The target is an acyl carrier protein from Bacteroidota.

Target sequence: MTREEIIAKVNSVLAEEFEVEESVITPDAIVKDALALDSLSLVDLVALIQYTYKIKIPAEDLPKIKTFNDLYDYIEAHL

Starting minibinder sequence: SEEELVATLFTLIRKLGVFVDAYVREVRRGGLSEEEARRIRRDLRRVGFFAYFVITNFIEDESAARRLKRRLERLQDML

Computed backbone of the complex, before any changes:
């Protein structure tokens, strides 16, 4: 999967699941803020990414993922 | 024990399947408004994503995890 394909897929999936406009999902935006996540909805995000890409995101890796660019990098590195 | 968790997860996935089957039947007979169908689908998908999260993060037996995931993915494909 190319990085462009990862970005297009995750943005579409996140916009649909979290009911936000894709325009708020920009590379430098903070994931937690753009998706209005709290402690419980952060688990929903992780669950969605793990299901979508069939990857595991251990809890110790979560602080590394702040922006959508960080998320794209993470997915790309763990496919 | 992990064996008990695996058994419980199979039971939960089977129960989820009952709900998914009921949902599909109700949609086919026109028993749900478009808004109701969309909300219930989202709830069923989110339950499935969370079950997938639990399997991924807490089941170390890879064979058991794969069996659980296959059943869950079949249900998600129906939605």
């Amino acid at each position: 999967m190319t990085r462009e394909e990862i970005i297009a897929k995750v943005n579409s999936v996140l916009a649909e699941e979290f009911e936000v406009e894709e325009s708020v999902i920009t590379p430098d935006a903070i994931v937690k803020d753009a998706l209005a996540l709290d402690s419980l909805s952060l688990v929903d995000l992780v669950a969605l990414i793990q299901y979508t890409y069939k990857i595991k995101i251990p809890a110790e890796d979560l602080p590394k993922i702040k922006t959508f660019n960080d998320l794209y990098d993470y997915i790309e590195a763990h496919l | 024990s992990e064996e008990e968790l695996v058994a419980t997860l199979f039971t939960l996935i089977r129960k989820l399947g009952v709900f998914v089957d009921a949902y599909v039947r109700e949609v086919r007979r026109g028993g749900l408004s478009e808004e109701e169908a969309r909300r219930i689908r989202r709830d069923l998908r989110r339950v499935g994503f969370f079950a997938y999260f639990v399997i991924t993060n807490f089941i170390e037996d890879e064979s058991a995890a794969r069996r659980l995931k296959r059943r869950l993915e079949r249900l998600q494909d129906m939605l």

All the structures and binding effects described here are computed predictions, not laboratory measurements.

## Trial 1: R42V+Q76I

The starting design is the first reference, the best design so far on which swaps are made. Its Arg42, on helix 2, forms a salt bridge with target Glu19, while Gln76, on helix 3, rests against target Tyr51. With R42V+Q76I, predicted binding is about the same, and the reference stays.

Val42 only grazes the target, and Ile76 still meets target Tyr51. New salt bridges from binder Arg41 and Arg45 to target Glu16 and Glu17 may offset the lost one.

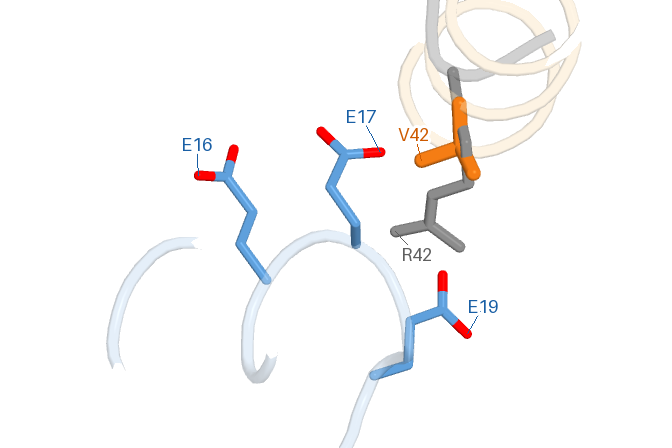
R42V, with the old side chain in gray, the new one in orange, and target Glu16, Glu17 and Glu19 in blue. Dashes in these pictures mark polar contacts in a single prediction; some don't hold up in repeat predictions, and the text doesn't count them.

## Trial 2: F49I+T56I

Binder Phe49 lies against target Ala47, Leu48 and Tyr51, and binder Thr56 against target Gln50 and Lys56. Turning both into isoleucine leaves predicted binding essentially unchanged, so neither swap is kept.

Ile49 has the same partners as the ring it replaces. Ile56 makes a backbone hydrogen bond to target Lys56, but binder Tyr52 and Asn57 let go of target Gln50, so gains and losses may cancel.

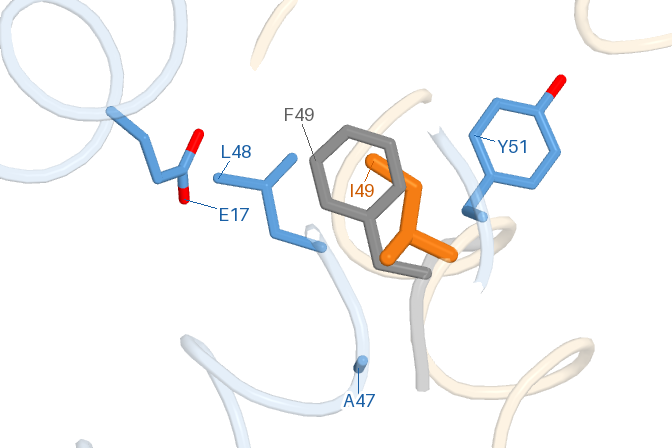
F49I beside target Glu17, Ala47, Leu48 and Tyr51.

## Trial 3: R41E+F49N

These swaps reverse the charge of binder Arg41, which brushes target Glu16, and put a small polar group where Phe49 meets target Ala47, Leu48 and Tyr51. Predicted binding is weaker, and the reference holds.

The binder cannot be placed reliably, leaving no contacts to read. Asparagine plausibly covers that nonpolar patch poorly, and glutamate may be repelled by the target's acids.

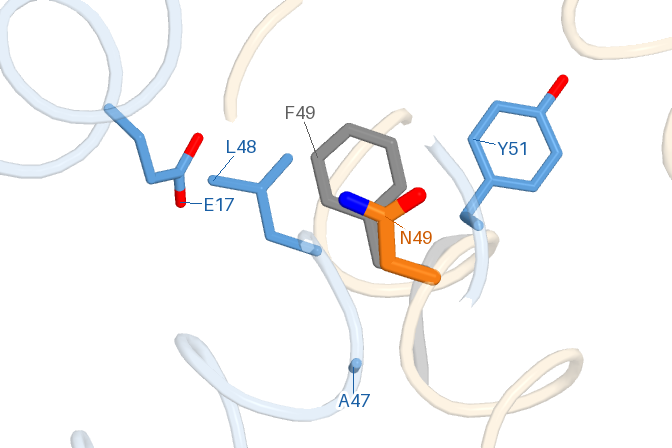
F49N with target Glu17, Ala47, Leu48 and Tyr51.

## Trial 4: R46W+F53Y

Binder Arg46 holds target Glu17 through a salt bridge and a hydrogen bond to its backbone, while binder Phe53 covers target Val43, Val46 and Ala47. R46W+F53Y makes predicted binding much stronger and becomes the reference.

Trp46 hydrogen-bonds to target Glu17 and lies across it, Asp44 and Leu48. Tyr53 keeps the old ring's partners. Binder Arg42 and Arg45 now engage target Glu17, and binder Tyr52 reaches target Lys54, though binder Phe49 leaves target Ala47. The broad indole probably buries more surface than arginine, but the two swaps share the credit.

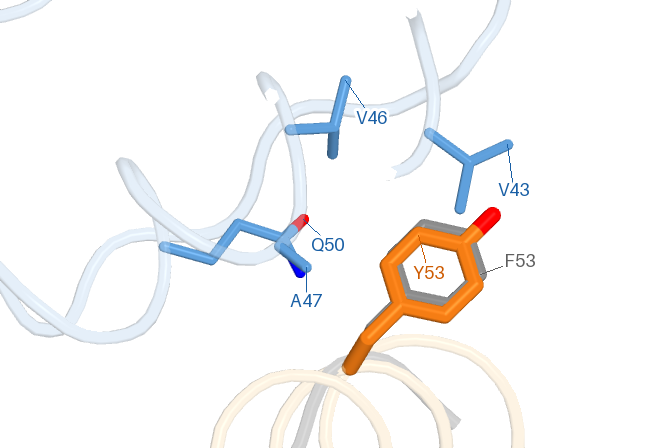
F53Y next to target Val43, Val46, Ala47 and Gln50.

## Trial 5: N57S+Q76W

Here binder Asn57, hydrogen-bonded to target Gln50, shrinks to serine, and binder Gln76, against target Tyr51, grows to tryptophan. The result is far weaker predicted binding, and both swaps are dropped.

No dependable complex emerges. Serine may be too short for the hydrogen bond, or tryptophan too bulky for its site.

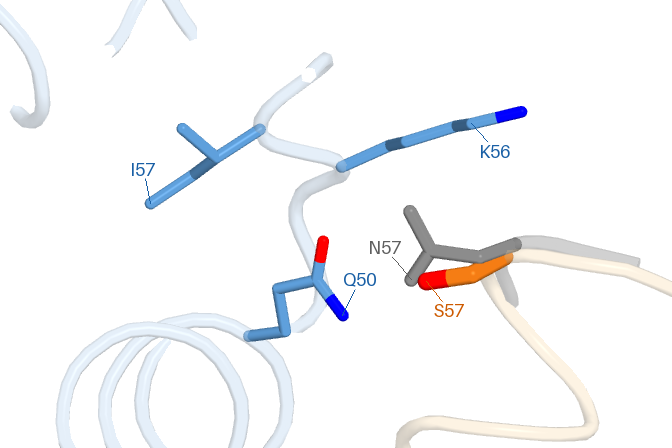
N57S near target Gln50, Lys56 and Ile57.

## Trial 6: W46R+Y53M

Binder Trp46, spanning target Glu17, Asp44 and Leu48, returns to arginine, and binder Tyr53, over target Val43, Val46 and Ala47, becomes methionine. Predicted binding weakens, so the reference stands.

Arg46 forms salt bridges with target Glu17 and Asp44 but misses Leu48, and Met53 misses target Val43. Binder Tyr52 and Asn57 also lose target Gln50. The added charge pairs apparently do not make up for the lost packing.

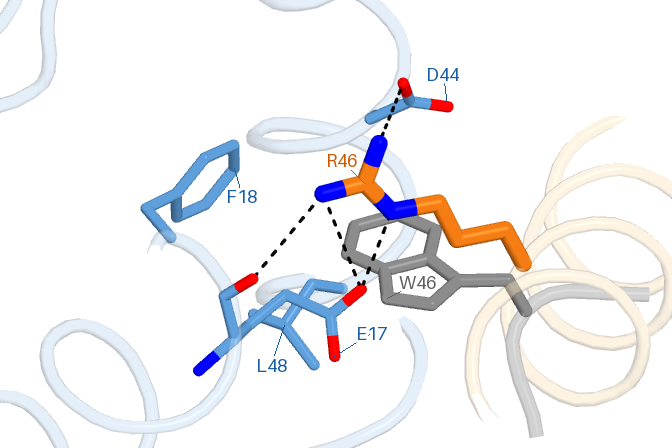
W46R among target Glu17, Phe18, Asp44 and Leu48.

## Trial 7: W46R+Y53L

The same two binder rings are replaced, with leucine now facing target Val43, Val46 and Ala47. This time predicted binding is much weaker than that of the reference, which stays.

Arg46 makes the same salt bridges, and Leu53 likewise misses target Val43. Only position 53 differs from trial 6, so branched leucine seems to fit less well than flexible methionine, although the contacts do not explain the gap.

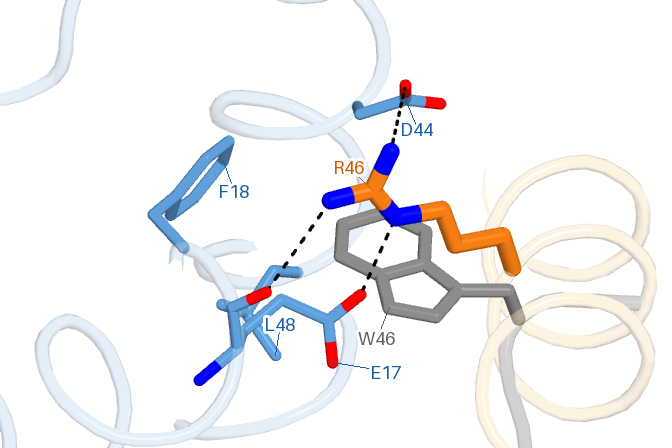
W46R with target Glu17, Phe18, Asp44 and Leu48.

## Trial 8: F49W+Q76L

In the reference, Phe49 touches target Glu17, Leu48 and Tyr51, and binder Gln76 leans on that same tyrosine. F49W+Q76L weakens predicted binding sharply and is set aside.

The binder's position is too uncertain to inspect. A larger ring could crowd the space around target Tyr51, but the leucine may also contribute.

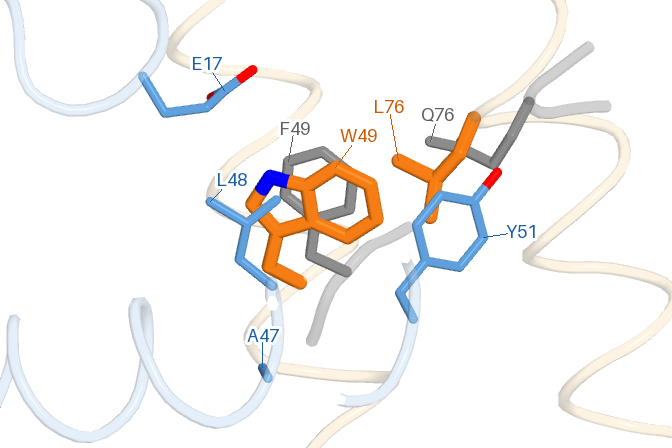
F49W+Q76L with target Glu17, Ala47, Leu48 and Tyr51.

## Trial 9: Y53F+T56M

Binder Tyr53, over target Val43, Val46 and Ala47, gives up its hydroxyl, and binder Thr56, against target Gln50 and Lys56, becomes methionine. Predicted binding comes out weaker, leaving the reference in place.

Phe53 touches the same residues, while Met56 trades target Gln50 for Ile55. Either that shift or the missing hydroxyl could be responsible.

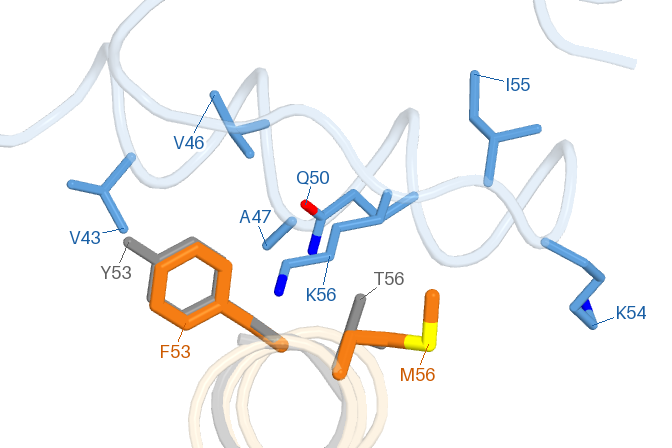
Y53F+T56M alongside target Val43, Val46, Ala47, Gln50, Ile55 and Lys56.

## Trial 10: T56I+E73A

This pair changes binder Thr56, next to target Gln50 and Lys56, and binder Glu73, which in this reference only skims target Tyr51 and Lys54. Much weaker predicted binding follows, and neither swap is kept.

Ile56 retains both partners and Ala73 grazes target Tyr51, but binder Asn57 loses its hydrogen bond to target Gln50. That also happens with T56I in trial 2 at no net cost, so removing the negative charge near target Lys54 may matter, though the backgrounds differ.

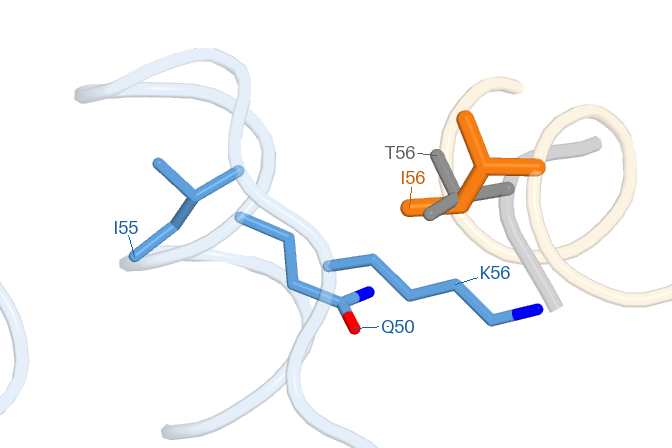
T56I beside target Gln50, Ile55 and Lys56.

## Trial 11: W46K+N57L

Lysine replaces binder Trp46, which covers target Glu17, Asp44 and Leu48, and leucine replaces binder Asn57, the hydrogen-bond partner of target Gln50. Predicted binding is far weaker, and the reference is retained.

With no trustworthy arrangement to examine, chemistry suggests two possible causes: lysine lacks the indole's flat surface, and a leucine side chain cannot hydrogen-bond.

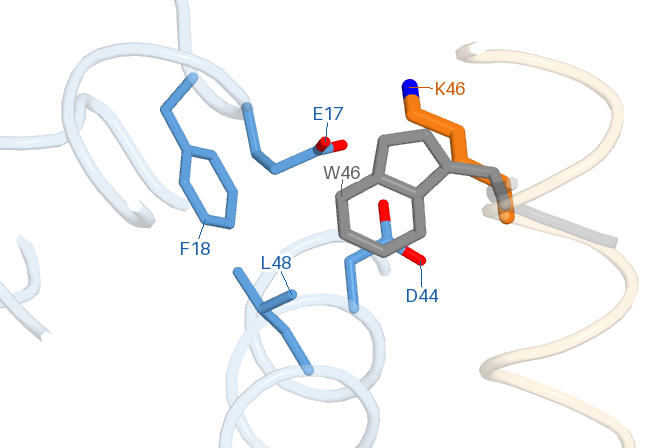
W46K among target Glu17, Phe18, Asp44 and Leu48.

## Trial 12: R42N+W46R

Binder Arg42 hydrogen-bonds to the backbone of target Glu17, and binder Trp46 contacts target Glu17, Asp44 and Leu48. Swapping them for asparagine and arginine greatly weakens predicted binding, so the reference carries on.

Asn42 makes no lasting contact, Arg46 holds only target Glu17, and binder Tyr52 slips off target Lys54. Binder Tyr53 is still present, which suggests it cannot sustain the gain of trial 4 alone.

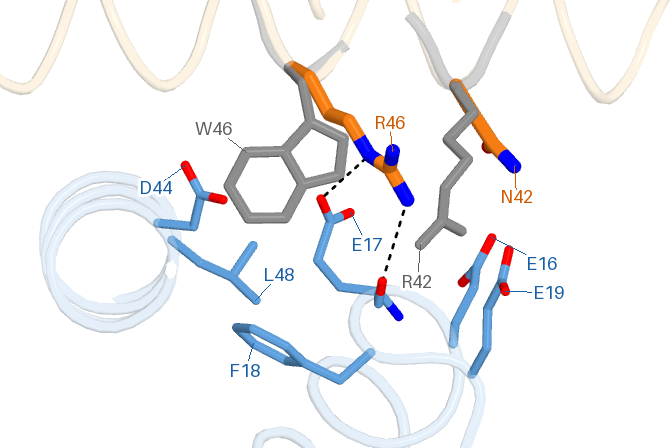
R42N+W46R with target Glu16, Glu17, Phe18, Glu19, Asp44 and Leu48.

## Trial 13: R42Q+R45M

Two binder arginines become neutral: Arg42, bonded to the backbone of target Glu17, and Arg45, salt-bridged to its side chain. Predicted binding turns out much weaker, and the pair is discarded.

Gln42 bonds to the backbone of target Glu16 instead, while Met45 finds no stable partner. Binder Trp46 loses its hydrogen bond, and binder Tyr52 leaves target Lys54. Removing positive charge opposite this acidic stretch is a likely cause.

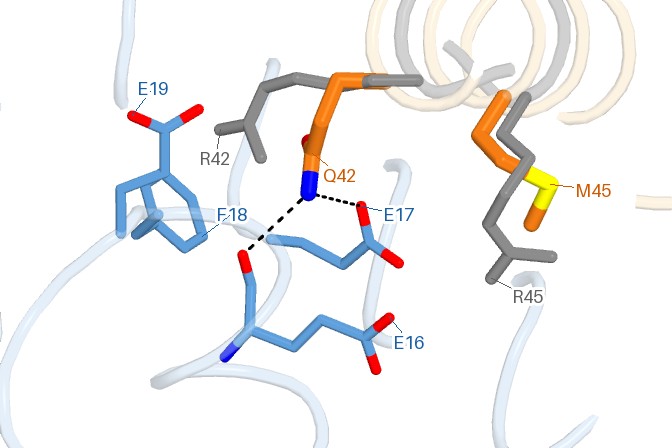
R42Q+R45M facing target Glu16, Glu17, Phe18 and Glu19.

## Trial 14: R38K+W46A

Binder Arg38 has no consistent contact with the target, whereas binder Trp46 spans target Glu17, Asp44 and Leu48. With R38K+W46A, predicted binding is far weaker, and the reference remains.

The complex is not modelled with any confidence. Losing the indole is a more likely cause than the conservative swap at 38, though neither is tried alone.

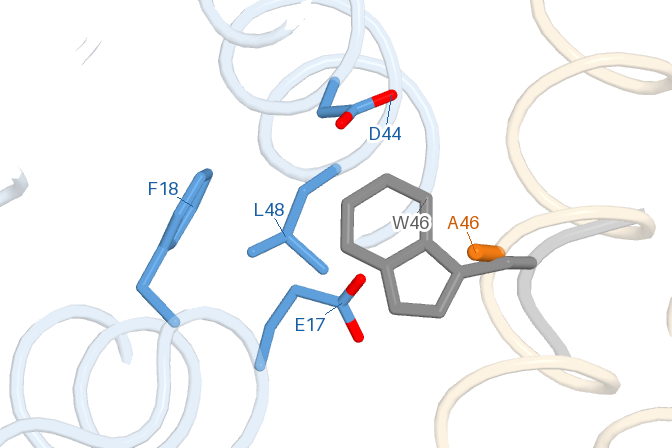
W46A near target Glu17, Phe18, Asp44 and Leu48.

## Trial 15: R42S+Y52W

Serine replaces binder Arg42 at the backbone of target Glu17, and tryptophan replaces binder Tyr52 against target Gln50, Tyr51 and Lys54. Predicted binding is stronger, making this the new reference.

Trp52 keeps those partners and adds a hydrogen bond to the backbone of target Gln50. Ser42 has no regular contact and binder Trp46 loses its hydrogen bond, but binder Arg41 pairs with target Glu16. Arg42 thus looks dispensable here, perhaps because binder Arg45 and Trp46 both remain, unlike in trials 12 and 13.

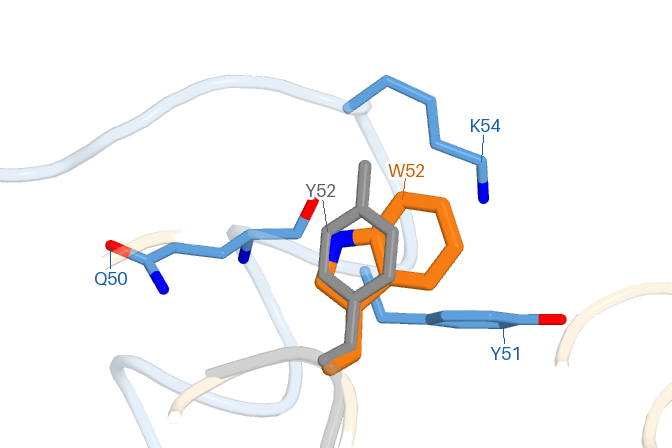
Y52W beside target Gln50, Tyr51 and Lys54.

## Trial 16: F50R+W52Y

Binder Phe50, now resting against target Asp44 and Ala47, becomes arginine, and binder Trp52, against target Gln50, Tyr51 and Lys54, returns to tyrosine. The pair strengthens predicted binding and is carried forward.

Arg50 forms a salt bridge with target Asp44, while Tyr52 touches only target Gln50 and Tyr51. Binder Trp46 gains a hydrogen bond to the backbone of target Glu17, and binder Thr56 meets target Gln50. Since position 52 loses contacts, giving the target's aspartate a positive partner is the likelier source of the gain, although the swaps are not separated.

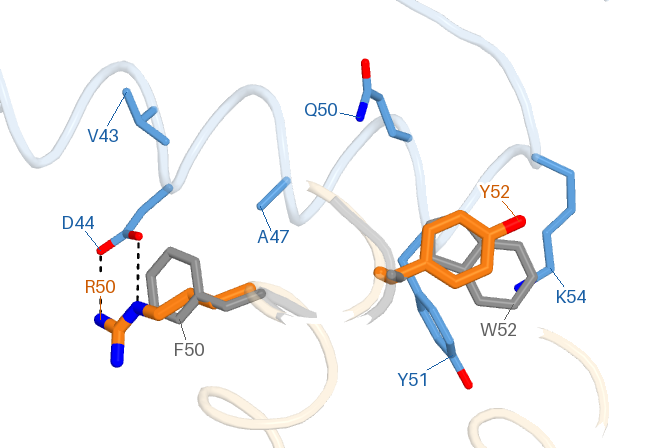
F50R+W52Y with target Val43, Asp44, Ala47, Gln50, Tyr51 and Lys54.

## What the predictions favor

The best design overall comes from trial 16. It differs from the start by R42S+R46W+F50R+F53Y, with much stronger predicted binding and a confidently modelled interface.

Final sequence: SEEELVATLFTLIRKLGVFVDAYVREVRRGGLSEEEARRIRSDLRWVGFRAYYVITNFIEDESAARRLKRRLERLQDML

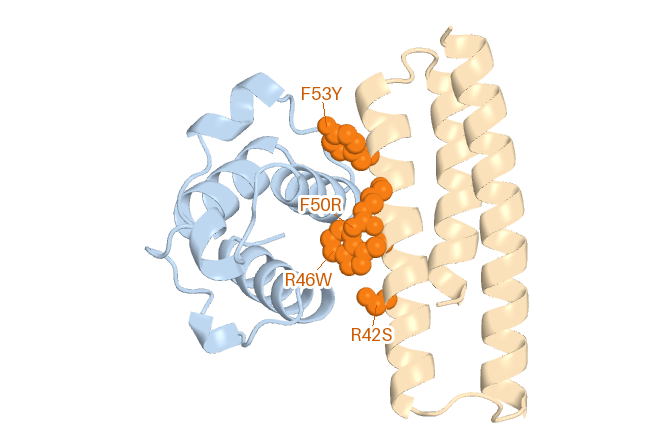
The whole final complex, with the target in pale blue, the binder in pale orange and the side chains that differ from the start as orange spheres.

The predictions favor an aromatic core along the binder's helix 2. Binder Trp46 covers target Glu17, Phe18, Asp44 and Leu48, and binder Tyr53 covers target Val43, Val46 and Ala47. Binder Phe49 and Tyr52 meet target Tyr51, with isoleucine at 49 and tryptophan at 52 also tolerated in the pairs tried.

Around that core, they favor complementary charges: binder Arg41, Arg45 and Arg50 opposite target Glu16, Glu17 and Asp44, and binder Glu73 opposite target Lys54. Modest polar side chains complete the interface, with binder Thr56 and Asn57 at target Gln50 and binder Gln76 at target Tyr51. Binder position 42 can be small.

Because every trial pairs two swaps, the warnings are inferences. The predictions argue most consistently against replacing binder Trp46 or Tyr53. They also disfavor designs that put asparagine or tryptophan at 49, neutralize Arg45 or Glu73, or swap out Asn57.